Binder variants against the methyltransferase RsmD

An arginine-rich protein surface poses a mixed chemical problem: its charged groups need water or polar partners, while the nonpolar side chains between them favor burial. The site considered here, on the 16S rRNA (guanine(966)-N(2))-methyltransferase RsmD from Chloroflexota, presented that mixture across its strands and neighboring loops. All structures and outcomes below were computed, by predicting each complex and scoring its interface, and none was measured.

Target sequence: MPLRVIAGSARGVRLQTPRGSATRPTSARLRESLFGMLEAADADLSSVLDLYAGSGALGIEALSRGAGRCVFVESSRRVCRVLRDNLERAGMSDRGEVVSGRIGRWRAHEDDRFTLVLADPPYDDGGAWRAIERAIEGAIAPGALIAVEHAARNQAPAALGGCAVWRRRRQGDGAIAAYRCLVSREEAEEPQP

Starting binder, a two-helix minibinder of 63 residues: NQRIIRQEISMYQGALAVLRAQLAKIPPGSESARAIRRRIRDIQVELQMAKDELEQLKREANQ

Backbone model:
Amino acid sequence: MPLRVIAGSARGVRLQTPRGSATRPTSARLRESLFGMLEAADADLSSVLDLYAGSGALGIEALSRGAGRCVFVESSRRVCRVLRDNLERAGMSDRGEVVSGRIGRWRAHEDDRFTLVLADPPYDDGGAWRAIERAIEGAIAPGALIAVEHAARNQAPAALGGCAVWRRRRQGDGAIAAYRCLVSREEAEEPQP
Amino acid sequence: NQRIIRQEISMYQGALAVLRAQLAKIPPGSESARAIRRRIRDIQVELQMAKDELEQLKREANQ
């Protein structure tokens, strides 16, 4: 199936998928469901992080819909080359940064203050939830959203990085679990009980 | 299937526990407290929808 940008300034642009890759692209229906949820939540797209980026479909979709910037983290250098090509195809190279890094070791810088985190780990990676938490620790803006694709048959945690789940949506064998962080928690300085 | 729905119920129940713990640490009249209470209400709706779905599956399995 061709992978295409669904909406926004790059709508209809065809994205390449890595040949022979274990990377599974999010289905178009699940991507629509994800971005529908973000739209209904008035998600802040100012600063996006795409973990386990693969072809970049999630982060590129966010850029097409008006995201200010997106950092893409992908461990395979071969897949990173495909991802950079896709950014060029979508006309988004000036707002996309591709980082070759392994989730679990790579860490966002605290000055990044991501407003949206997108992640599509391999379905069989039981350590992905913890790896995502470590990668984003201290780098999340107040009120940020975190959306993680996972196998529908697998349990999603009730919280991720201290942010409670607010919605889960299933489509076929996949699901999106979405987490919403508190608006202002500076938080460490709040009165203690 | 029923197992998947039971997992969603457990997830939402956990989310309510997390939000209630957060709410207990925040001044009652604050904007943060109001935001958390809204999220609790939204999760309660999702939780009830999942419970209704599970009940429907149980009835279909018994027919």

The first design carried I43V in the binder's second helix, where Ile43 had rested on the target's Trp166. The modelled interface improved, and this became the working design. Val43 only grazed target Val165 and Trp166, so the contacts did not explain the gain.

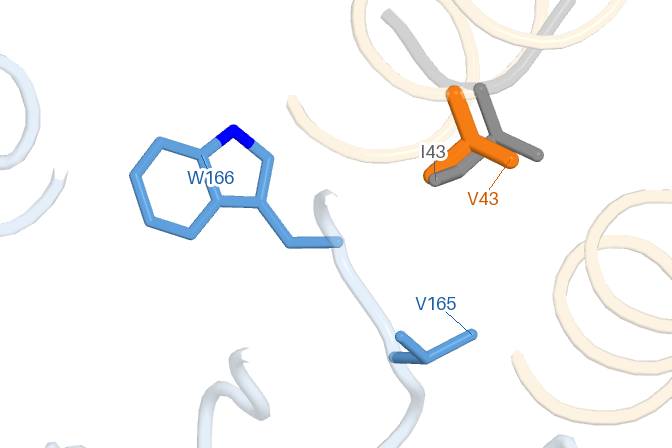
I43V beside Val165 and Trp166, with the old side chain gray, the new one orange and these target residues blue. Each close-up shows one of several predicted models, with close polar atoms joined by dashes; the text counts only contacts that most of the models share.

M11R and V18L changed the first helix, where Met11 lay against target Ala156, Val165 and Arg168, and Val18 against target Ala159 and Ala164. Predicted binding was far weaker. The binder could not be placed reliably. A positive charge beside Arg168 was a plausible cause, though the larger leucine may have contributed.

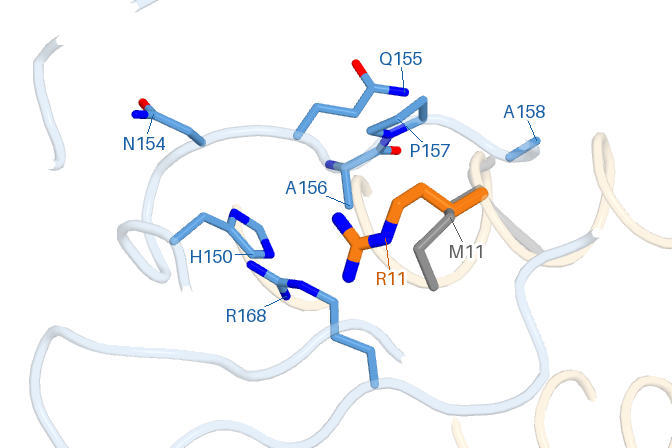
M11R overlaid on the earlier pose, near target Ala156, Pro157 and Arg168.

E8Q removed the charge of Glu8, a first-helix residue that formed salt bridges with target Arg168 and Arg170. The design was far inferior by the score. Gln8 hydrogen-bonded to Arg168 but no longer touched Arg170, and polar contacts made by binder Arg3, Ser32 and Glu53 also disappeared. The carboxylate probably held both arginines in a way that a neutral amide could not.

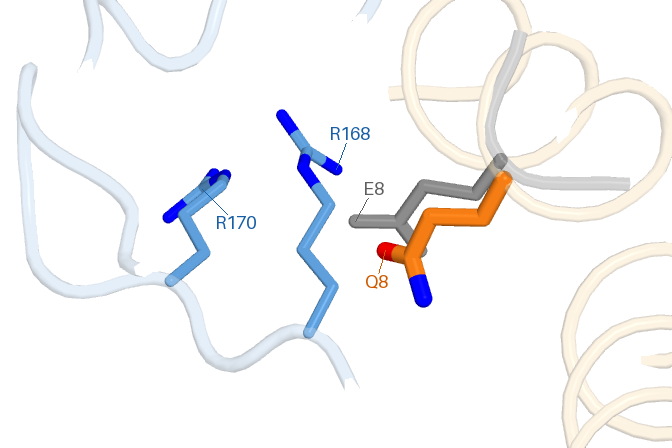
E8Q with target Arg168 and Arg170.

The next design combined M11Q, at the methionine touching target Ala156, Val165 and Arg168, with E53A, at a second-helix glutamate paired with target Arg170. The modelled interface deteriorated sharply. No dependable arrangement emerged, and the loss of nonpolar packing, of the salt bridge or of both could have been responsible.

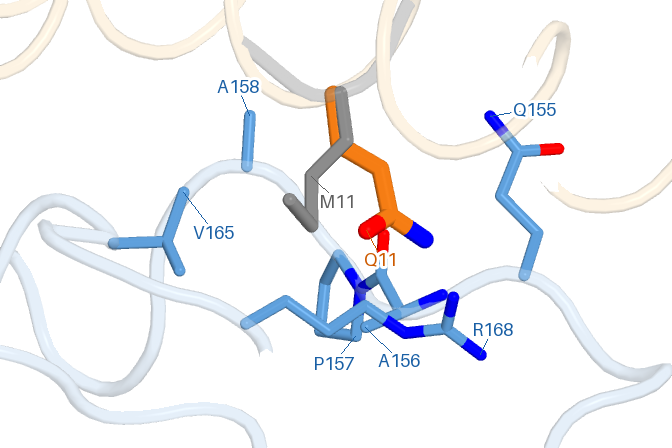
M11Q overlaid on the earlier pose, near target Ala156, Val165 and Arg168.

R39K and E46D shortened two second-helix side chains while preserving their charges. Arg39 had lain against target Arg180 and hydrogen-bonded to the Cys181 backbone, while Glu46 bridged target Arg167 and Arg169. The pair was predicted to diminish binding greatly. The binder's position became uncertain, suggesting that reach or shape mattered at one or both sites.

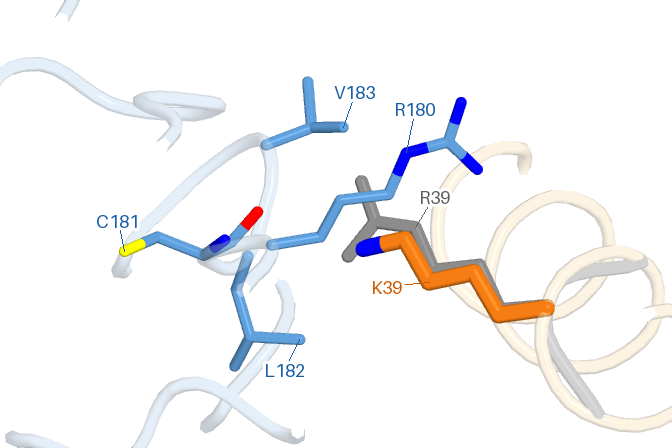
R39K overlaid on the earlier pose, near target Arg180, Cys181 and Leu182.

Y12F came with D42N. On the first helix, Tyr12 had contacted target Arg167 and hydrogen-bonded to the Arg168 backbone, while Asp42 on the second just brushed target Trp166. Predicted binding was much weaker. The binder settled differently, with Phe12 against target Arg84 and Asn42 hydrogen-bonded to target Glu97. The tyrosine hydroxyl may have helped fix the original placement, but its role could not be separated from that of the aspartate's charge.

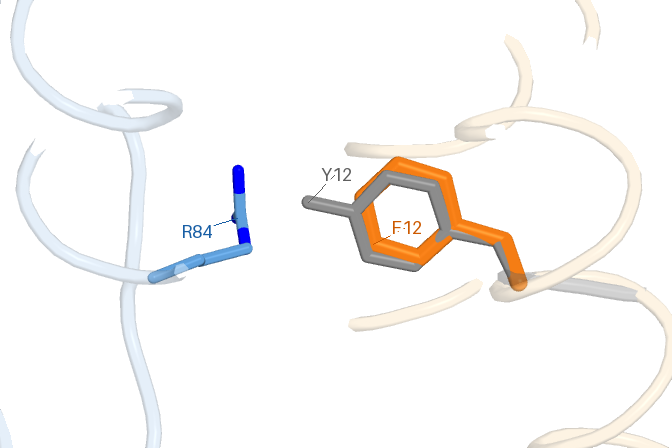
Y12F near target Arg84, with the old binder overlaid on the new pose.

A15Y put an aromatic ring on the first helix where Ala15 had touched target Val165. By the score, this design was far inferior. The prediction gave no trustworthy placement, possibly because tyrosine could not fit between the helix and the target strand.

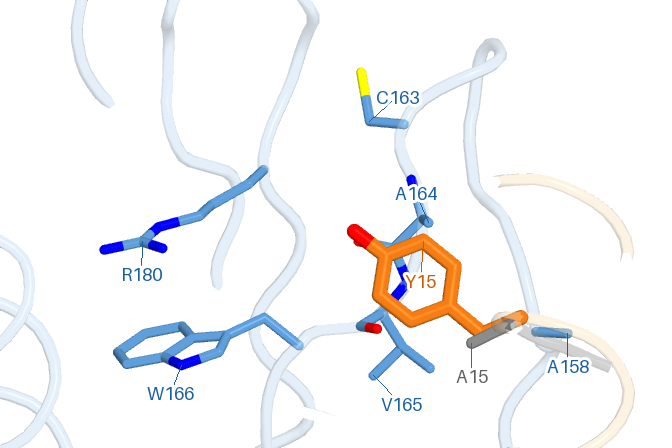
A15Y overlaid on the earlier pose, near target Ala164, Val165 and Trp166.

A15V placed a branched aliphatic side chain at the same contact with target Val165. The modelled interface deteriorated severely, and the binding position was again unresolved. Both results suggested room for little more than a methyl group, although valine's lower helix propensity may also have mattered.

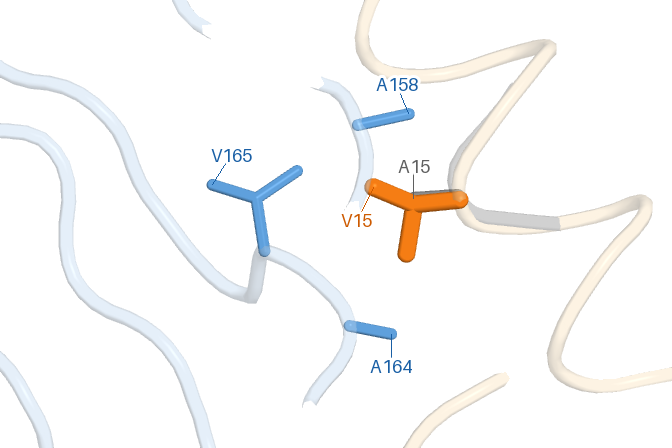
A15V overlaid on the earlier pose, near target Ala158, Ala164 and Val165.

I4E and M11E introduced two acids into the first helix, where Ile4 had leaned on target Arg153 and Met11 on target Ala156, Val165 and Arg168. They were predicted to diminish binding greatly. No convincing complex formed despite the nearby arginines. Every polar replacement of Met11 had thus fared badly, consistent with a need for nonpolar packing, but each had come with a second mutation.

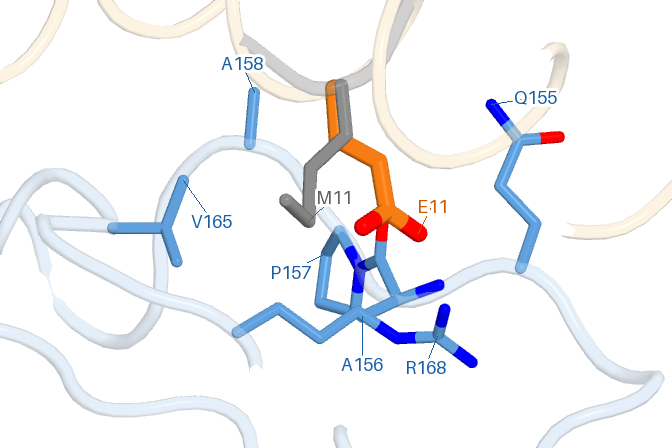
M11E overlaid on the earlier pose, near target Ala156, Val165 and Arg168.

S32L and R39H altered the second helix. Ser32 had hydrogen-bonded to target Glu187, and Arg39 had reached the target's Cys181 backbone while lying against Arg180. Predicted binding was far stronger, and both mutations joined I43V in the working design. Leu32 met target Leu182 and Val183. His39 nestled among target Ala164, Trp166, Arg180 and Leu182 and hydrogen-bonded to the Val165 backbone. Binder Ala35 also gained contact with Leu182, while binder Gln22 lost it. Better packing and relief of repulsion with Arg180 were likely reasons, though neither mutation was tested alone.

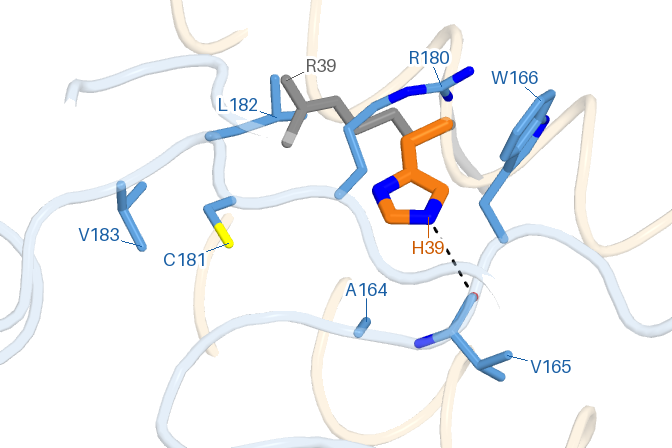
R39H among target Ala164, Val165, Trp166, Arg180 and Leu182.

H39F exchanged that histidine, with its packing contacts and its bond to target Val165, for a nonpolar ring. The design was about level by the score, and His39 stayed. Phe39 kept the same neighbors without the hydrogen bond, suggesting that filling this space with an uncharged ring mattered more than the bond itself.

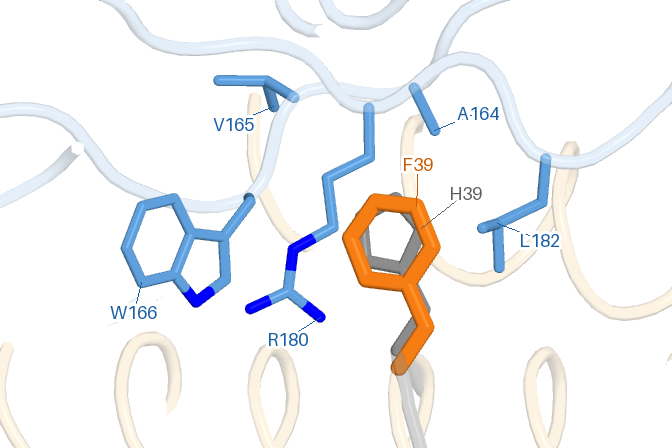
H39F among target Ala164, Val165, Trp166, Arg180 and Leu182.

Q7N shortened first-helix Gln7, which touched target Gln155, and E46V replaced the glutamate paired with target Arg167 and Arg169. The modelled interface deteriorated greatly. The binder shifted, leaving Asn7 in faint contact with target Met1 and Val46 against target Ile6. These contacts did not reveal which mutation had unsettled the original pose.

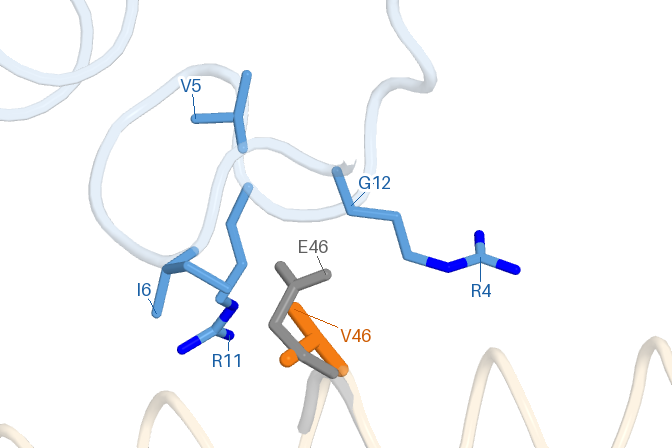
E46V near target Arg4, Val5 and Ile6, with the old binder overlaid on the new pose.

E46S, on its own, put a small polar residue in place of the glutamate bridging target Arg167 and Arg169. Predicted binding was essentially unchanged, and the working design kept Glu46. Ser46 hydrogen-bonded to target Arg167 and the Trp166 backbone, perhaps compensating for the missing salt bridges and for contacts lost by binder His39.

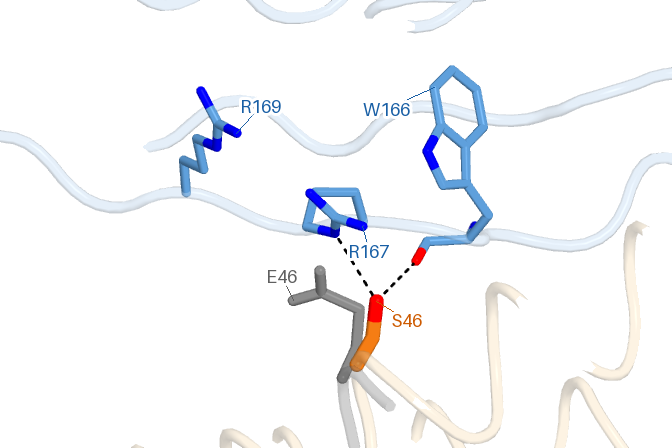
E46S with target Trp166, Arg167 and Arg169.

E46R reversed the charge facing those same two arginines. This design was inferior by the score. Arg46 still lay against target Arg167, but like charges now stood where the salt bridges had been, and repulsion probably accounted for the decline.

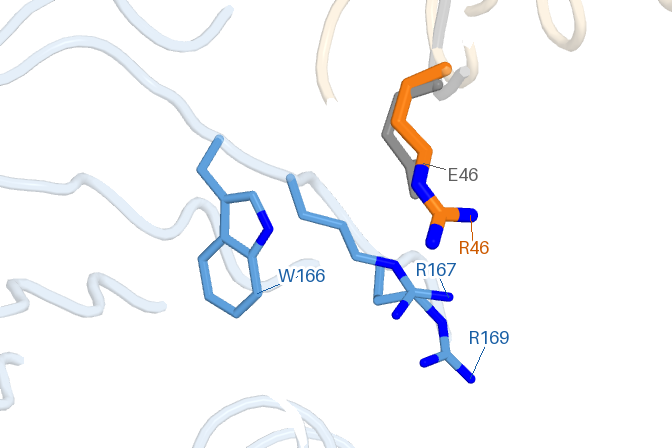
E46R with target Trp166, Arg167 and Arg169.

Q22N was paired with L32P. First-helix Gln22 had hydrogen-bonded to the target's Gly162 backbone and touched Val183, while Leu32 covered target Leu182 and Val183. The modelled interface held about steady, and neither mutation was kept. Asn22 had no persistent partner, Pro32 touched target Ala188, and binder Ala35 and His39 lost contact with Leu182. This tolerance hinted that the contacts of Gln22 and Leu32 were dispensable.

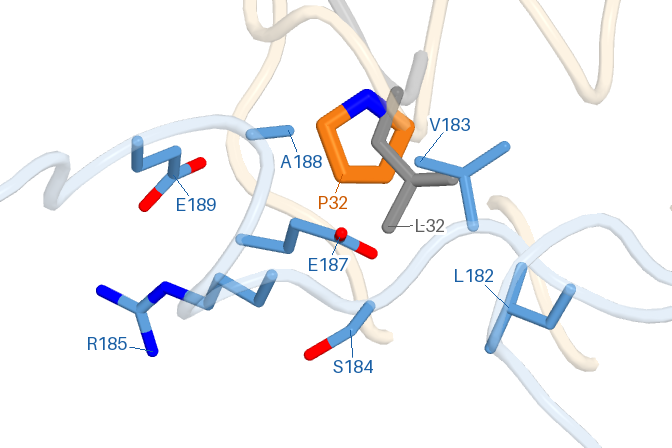
L32P near target Leu182, Val183 and Ala188.

The best design overall carried S32L, R39H and I43V. It was far superior to the start by the score, and its interface was predicted with confidence.

Final sequence: NQRIIRQEISMYQGALAVLRAQLAKIPPGSELARAIRRHIRDVQVELQMAKDELEQLKREANQ

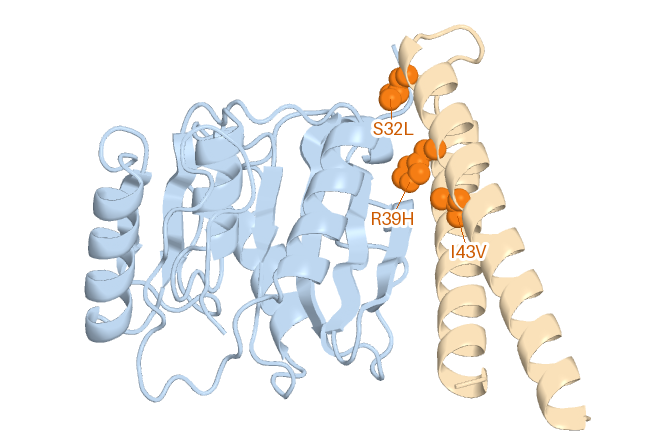
The whole final complex, with the target pale blue, the binder pale orange and the side chains that differ from the start as orange spheres.

On the binder's first helix, the predictions favored an acid at position 8 to engage target Arg168 and Arg170, and a side chain as small as alanine at position 15, against target Val165. Single mutations supported both preferences. Paired mutations pointed less firmly to a nonpolar methionine at position 11 and a hydrogen-bonding tyrosine at position 12.

On the second helix, they favored valine over isoleucine at position 43 and a ring, histidine or phenylalanine, at position 39 between target Trp166 and Arg180. Leucine at position 32 accompanied that ring but appeared replaceable. Position 46 accepted glutamate or serine, each able to make a polar contact with target Arg167. The changes to avoid, according to the predictions, were neutralizing Glu8, enlarging Ala15, placing a positive charge at position 46 and, less certainly, making position 11 polar.